# Fitting a nanobody to an arginine-rich patch on a plant thioesterase

A protein surface that mixes exposed strand backbone with long, positively charged side chains is an awkward thing to bind. Water already satisfies its polar groups, so a binder has to compensate for each one it covers. That was the problem at this site on acyl-coenzyme A thioesterase 13, a HotDog-fold protein from the Asteroideae, and the binder was a nanobody of 122 residues. All structures and binding outcomes described here were predicted by computer, not measured.

Target sequence: MTTTVVSKELLPETAANVTRFITHCGGGPEVSEKYEGEGFSSDLIRSVLKVQHIHRGRVTCILTVKPYVCNAYNTFHGGAVGSIAEMVAIACARTVVKTDKELFLGELSISYLAAAVSQAEVIVDASIVRSGRNLTVVAIEFKLKDSERLNYLCRATFYNMPVASL

Starting nanobody: EVQLVESGGGLVQPGGSLTLSCAASGFTLSYYHVAWYRQAPGKKRELVAGISIADYKDYADSVKGRFTISRDNAKNSVYLQMNSLRAEDTAVYYCAAAELFDWDDEDEADYWGQGTLVTVSS

Backbone model:
Amino acid sequence: MTTTVVSKELLPETAANVTRFITHCGGGPEVSEKYEGEGFSSDLIRSVLKVQHIHRGRVTCILTVKPYVCNAYNTFHGGAVGSIAEMVAIACARTVVKTDKELFLGELSISYLAAAVSQAEVIVDASIVRSGRNLTVVAIEFKLKDSERLNYLCRATFYNMPVASL
Amino acid sequence: EVQLVESGGGLVQPGGSLTLSCAASGFTLSYYHVAWYRQAPGKKRELVAGISIADYKDYADSVKGRFTISRDNAKNSVYLQMNSLRAEDTAVYYCAAAELFDWDDEDEADYWGQGTLVTVSS
Repeated sequence: MTTTVVSKELLPETAANVTRFITHCGGGPEVSEKYEGEGFSSDLIRSVLKVQHIHRGRVTCILTVKPYVCNAYNTFHGGAVGSIAEMVAIACARTVVKTDKELFLGELSISYLAAAVSQAEVIVDASIVRSGRNLTVVAIEFKLKDSERLNYLCRATFYNMPVASL
Repeated sequence: EVQLVESGGGLVQPGGSLTLSCAASGFTLSYYHVAWYRQAPGKKRELVAGISIADYKDYADSVKGRFTISRDNAKNSVYLQMNSLRAEDTAVYYCAAAELFDWDDEDEADYWGQGTLVTVSS
């Protein structure tokens, strides 16, 4: 059983928005059901993640490496690493970047240090490296839950762009 | 009043060590990105090290392996441990902080300390 832990200094609305982003596709549940068991979609990727901790500048999730996110060698697909890294990085950035800014991914780098095997539980740990007025940089580490072995090391750079008022 | 105060500067021989501290009063430093800069005579101010609100640490290439930045929330302070000091480390060291701070752009800092002088000389 996984219970999300939220730091006290974080607004409840922000925590709810981050949790909703990770656990849902951002649209309706109908979209999620239509893509069940298919290749890479954001809905399918989100089905393997559960939010563990939400702090200002840090988000951790538990990833279960299910067969449908694995490559032919029965290890976690390299493309899925990138998709999950971006998703958790956006969630992390939203703990410090207000909703009046849009986050546009400008760069994502990934070091594939060791493959996670099918059914592994992995902690996806995103931390703000720096969060300026125009730029947000997030470090994302994928570590095996039981051994803390570092499997993937990622860095995401977002541009913070104004959102037009309604 | 809100301020940052550096301390720990001084005269040290090459190969020696110093610990600089940056203490905040009037605000909780753990919610702030903090960076150390230095300015040698006749040179522009340069980034030395930064520590994010999530304790992610970054260092200038010239100090990697010799300097360590750390945060102590109980003392509302950030430290710069400087080891294996060289003559080219001689400078005034400044700490700076902001809630939103890309420390490659020092204009984003909200608060600055007054500086502490480090002199590395025989």

Residues are numbered sequentially along each chain, not by an antibody scheme. In the starting model, the nanobody's CDR2 loop lay against target I128 and V129, while CDR3 followed target R130 through R133. CDR1 reached target E9, R56 and R130. Each design was made from the best design so far and compared with it.

## 1. S52R

Predicted engagement of the target by the S52R variant waned sharply. In CDR2, S52 had hydrogen-bonded to the backbone of target I128 and rested against V129. With arginine there, the nanobody had no reliable placement. A spot so close to the target's backbone probably lacked room for the long side chain, and target R130 may have repelled its charge.

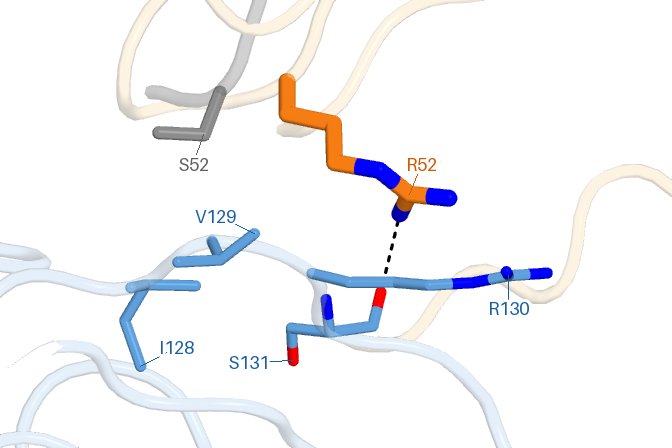
S52R beside target I128, V129, R130 and S131, with the old side chain gray, the new one orange and the target's residues blue. Dashes in these pictures mark polar contacts in a single prediction; the text goes by what most predictions agree on, which may be fewer bonds.

## 2. L100E

Predicted affinity for the L100E variant went up. This CDR3 position touched target G132 before and after, while nanobody A54 gained contact with target G57, and nanobody D102 settled against target R130. An acid plausibly suited the nearby positive charges of target K101 and R133 better than leucine did. L100E was carried forward.

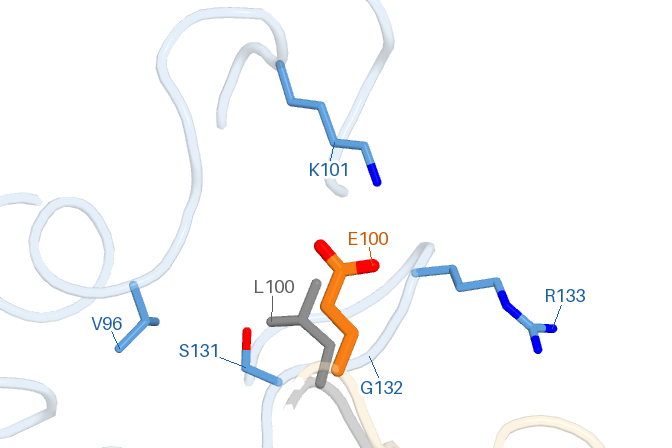
L100E with target V96, K101, S131, G132 and R133.

## 3. H33N

With H33N, the nanobody was modelled as a tighter binder than the best design so far. Histidine in CDR1 had leaned on target R130, whereas asparagine hydrogen-bonded to both the backbone and the side chain of target S131. Its compact amide, able to donate and accept hydrogen bonds, seemed well matched to that serine.

Nanobody A54 also picked up target S127 and I128, and a salt bridge seen at the start, from nanobody D58 to target R130, returned. H33N was kept alongside L100E.

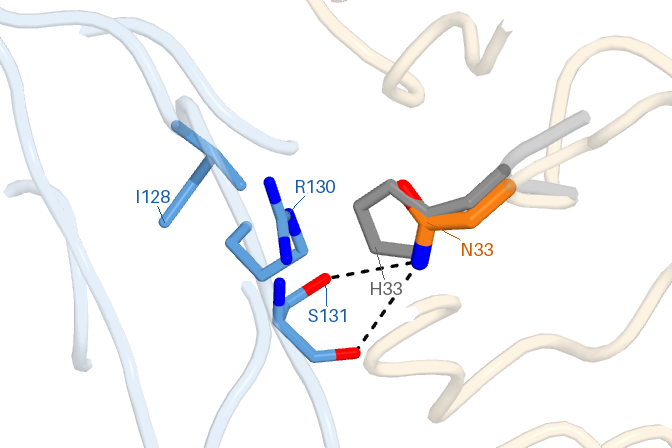
H33N with target I128, R130 and S131.

## 4. W103L

Modelled engagement fell steeply with W103L. The CDR3 tryptophan had lain against target R130, and the leucine variant gave no dependable binding arrangement. A broad aromatic ring makes a favorable partner for arginine's flat, charged end, and leucine probably could not substitute for it.

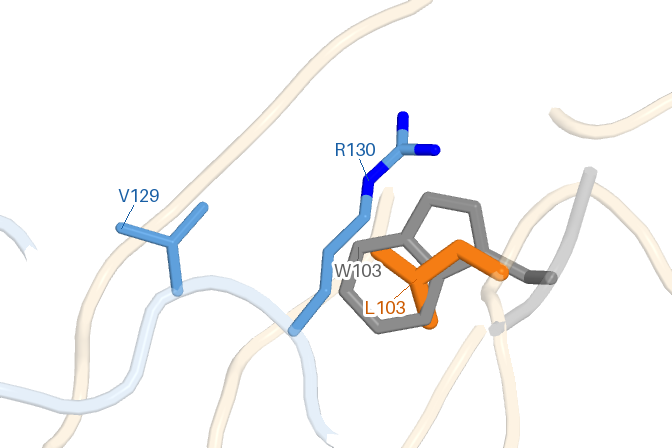
W103L with target V129 and R130.

## 5. A54Q

Computed affinity for the A54Q variant went down. In CDR2, alanine had nestled against target G57, S127 and I128. Glutamine added a hydrogen bond to the backbone of target R56 but let go of I128, and neighboring nanobody I53 lost target G57 and V96.

The salt bridge from nanobody D110 to target R133 also disappeared, and new contacts from nanobody Y56 and D107 did not compensate. The larger side chain may have nudged the loop out of place.

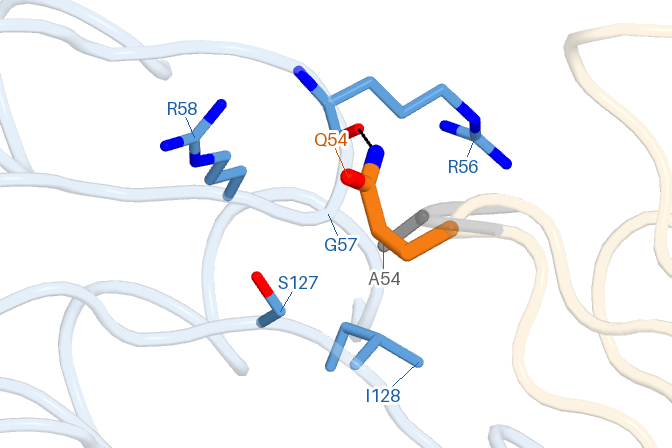
A54Q with target R56, G57, R58, S127 and I128.

## 6. D58V

The D58V mutation produced a looser predicted binder than the best design so far. Aspartate in CDR2 had formed a salt bridge with target R130, while valine only grazed target V129. Giving up a charge pair for so little hydrophobic contact was the likely cost.

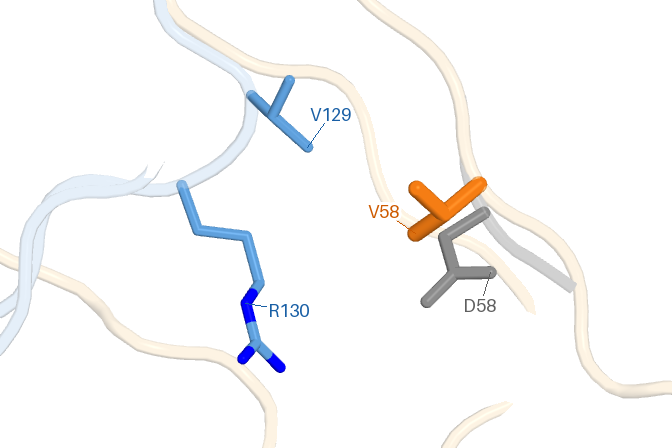
D58V with target V129 and R130.

## 7. F101L

Predicted engagement by the F101L variant weakened greatly. Both residues made the same backbone-to-backbone hydrogen bond from CDR3 to target S131, so the losses lay elsewhere. Nanobody N33 lost its bond to the backbone of target S131, nanobody A54 left target I128, and the backbone of nanobody E108 released target R133. The phenyl ring may have braced the loops in their binding shape.

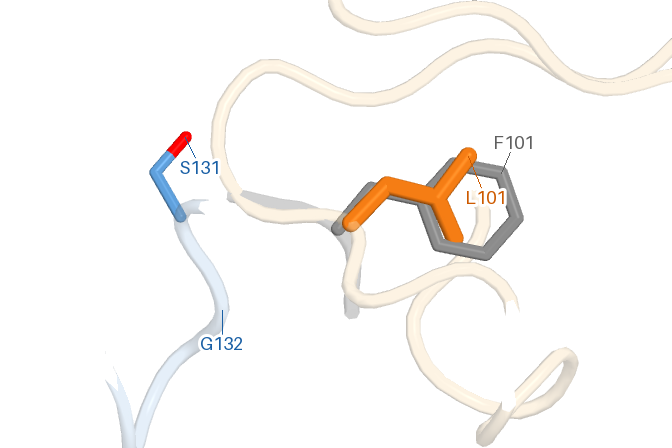
F101L with target S131 and G132.

## 8. Y31T

Expected affinity for the Y31T variant stayed about the same. Tyrosine in CDR1 had touched target E9, and threonine touched target R56 instead. A salt bridge between nanobody E100 and target K101 was lost with little net effect. Position 31 appeared tolerant, but with no clear gain, tyrosine stayed.

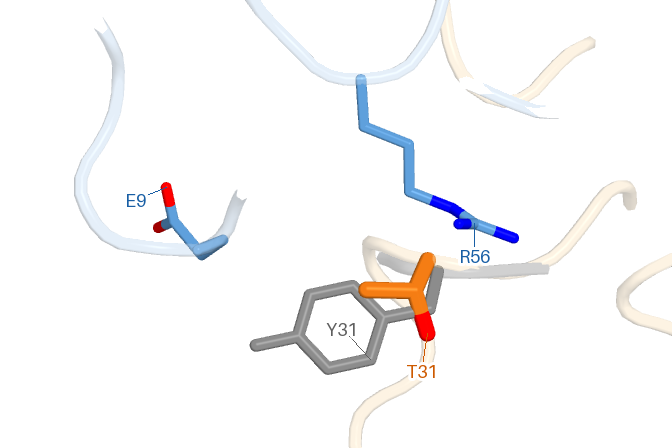
Y31T with target E9 and R56.

## 9. F101Y

F101Y gave a far looser modelled binder than the best design so far. Phenylalanine had paired its backbone with that of target S131, but one added hydroxyl left the complex without a trustworthy pose. A backbone contact cannot explain that sensitivity. Together with the leucine result, it suggested a snug, nonpolar space shaped for phenylalanine.

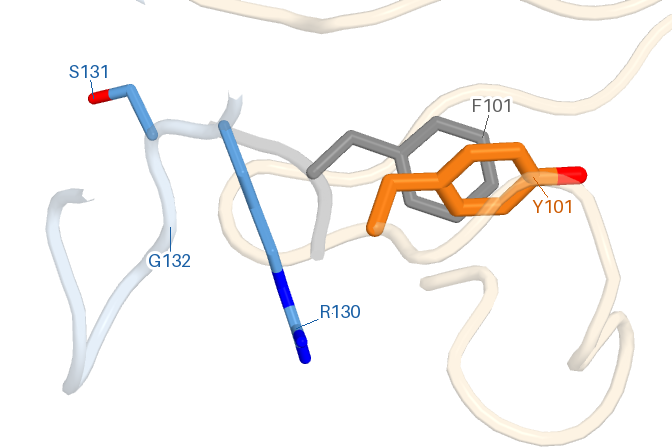
F101Y with target R130, S131 and G132.

## 10. Y56I

Computed engagement dropped markedly with Y56I. The CDR2 tyrosine had rested on target V129 and A139, and the isoleucine variant could not be placed with confidence. Isoleucine branches right next to the backbone and has no polar group, and either feature may have fitted poorly here.

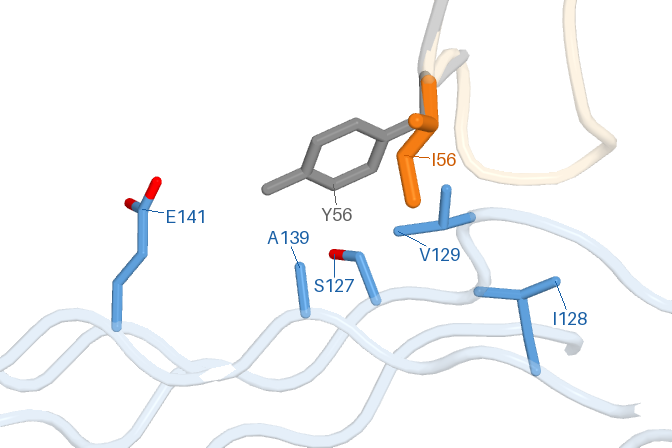
Y56I laid onto the earlier design's pose, with target S127, I128, V129, A139 and E141.

## 11. W103D

Predicted affinity for the W103D variant went far down. Tryptophan's contact with target R130 gave way to a model with no convincing binding mode. Although aspartate can pair with arginine, nanobody D102 and D104 already supplied negative charge on either side. As with leucine, the missing ingredient was probably the large ring.

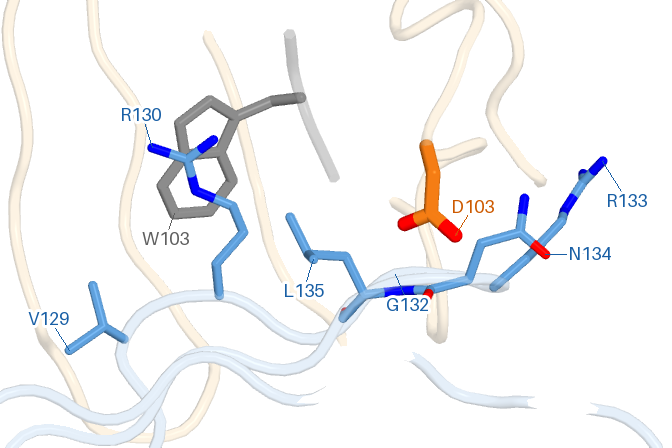
W103D laid onto the earlier design's pose, with target V129, R130 and G132 through L135.

## 12. E108D

With E108D, the nanobody was predicted to bind more loosely than the best design so far. The CDR3 glutamate had lain against target R133 and made two kinds of hydrogen bond, one through its own backbone and one to the arginine's. Aspartate kept the first and the packing, but traded the second for a salt bridge. Being one carbon shorter, it probably could not reach the target's backbone.

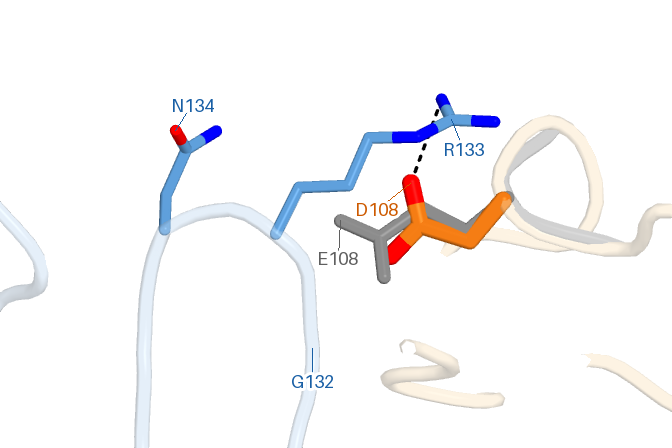
E108D with target G132, R133 and N134.

## 13. N33T

Modelled engagement by the N33T variant declined severely. Asparagine's hydrogen bonds to target S131 vanished, and threonine found no lasting contact. Target R133 also lost interactions with nanobody E100, E108 and D110, though it gained one with the backbone of nanobody D107. Polarity alone seemed insufficient at position 33, where the short, branched threonine likely lacked the reach of asparagine or histidine.

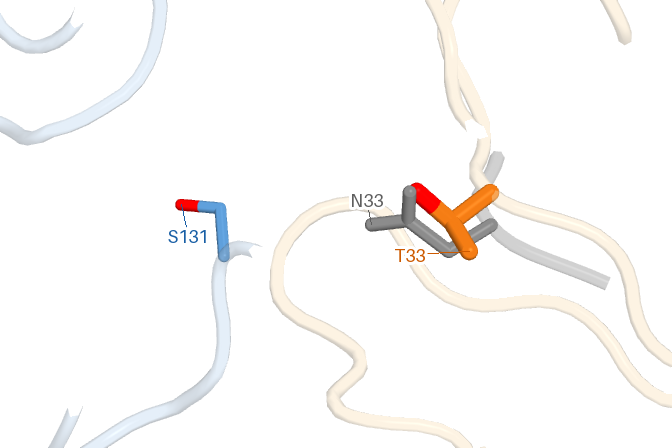
N33T with target S131.

## 14. Y56N

Computed affinity for the Y56N variant rose. Where tyrosine had covered target V129 and A139, asparagine hydrogen-bonded to target S127 and the backbone of I128, and sat against I128 and V129. Nanobody Y31 also gained contact with target R56.

The amide apparently satisfied polar groups along the strand, something isoleucine's side chain could not do. Y56N joined L100E and H33N in the best design so far.

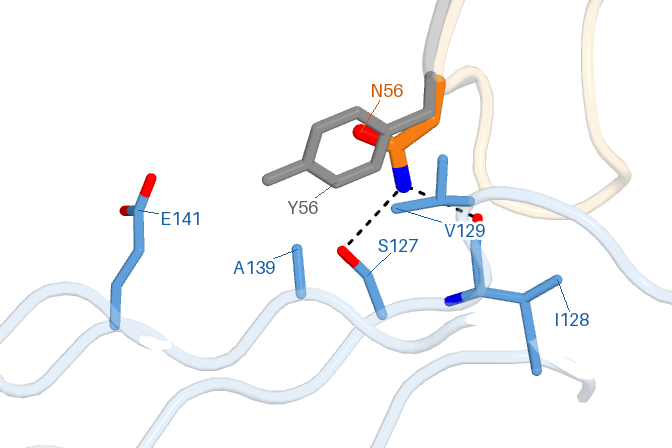
Y56N with target S127, I128, V129, A139 and E141.

## 15. E108D with N56 in place

On this background, E108D yielded a much looser predicted binder than the best design so far. Aspartate again exchanged the hydrogen bond to the backbone of target R133 for a salt bridge. This time nanobody Y31 also lost target R56, and nanobody I53 lost target I128. Those losses in other loops suggested that the shorter side chain shifted how the whole nanobody sat.

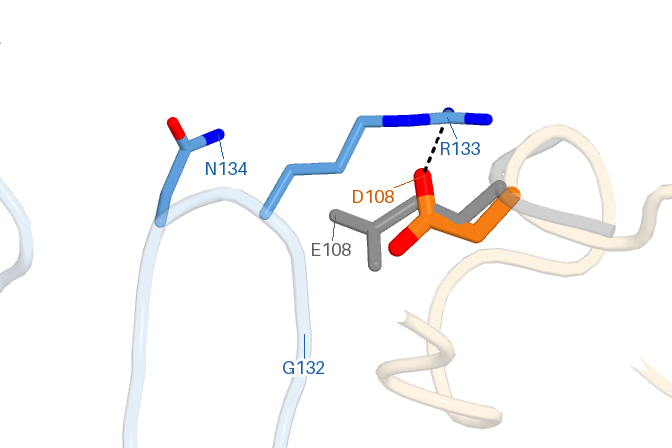
E108D beside target G132, R133 and N134.

## What this target wants from a binder

The best design overall was H33N/Y56N/L100E. It was predicted to bind far better than the starting nanobody, although confidence in its modelled interface was moderate.

Final nanobody: EVQLVESGGGLVQPGGSLTLSCAASGFTLSYYNVAWYRQAPGKKRELVAGISIADNKDYADSVKGRFTISRDNAKNSVYLQMNSLRAEDTAVYYCAAAEEFDWDDEDEADYWGQGTLVTVSS

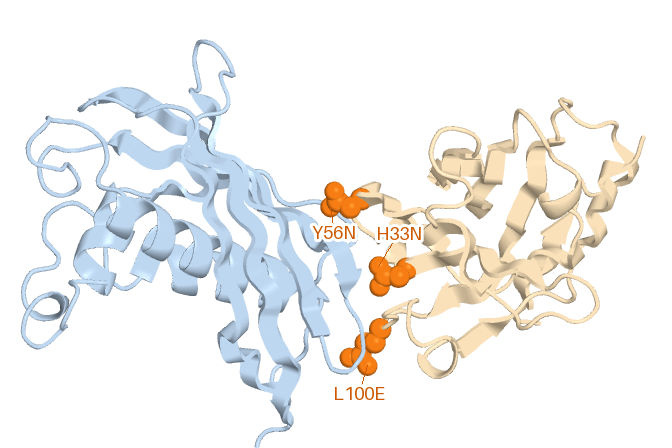
The whole final complex, with the target pale blue, the nanobody pale orange and the H33N/Y56N/L100E side chains as orange spheres.

Along the target strand from S127 to S131, the predictions favored compact hydrogen-bonding groups. Nanobody S52 and N56 met the backbone of target I128, while nanobody N33 and the backbone of F101 held target S131. Beside them, hydrophobic I53 and small A54 on the nanobody provided close packing.

Around the positive charges, the predictions favored acids and a broad aromatic face. Target R130 was surrounded by nanobody D58, D102, D104 and W103. Target R133 was met by nanobody E100, D110 and E108, the last needing glutamate's full length, and nanobody E100 also paired with target K101.

By the same predictions, the nanobody changes to avoid were extra bulk at 52 or 54, threonine at 33, isoleucine at 56, loss of the acid at 58, a shorter acid at 108, and replacement of F101 or W103. A new hydrogen bond or salt bridge was no guarantee of better predicted binding when it came at the expense of an existing close fit.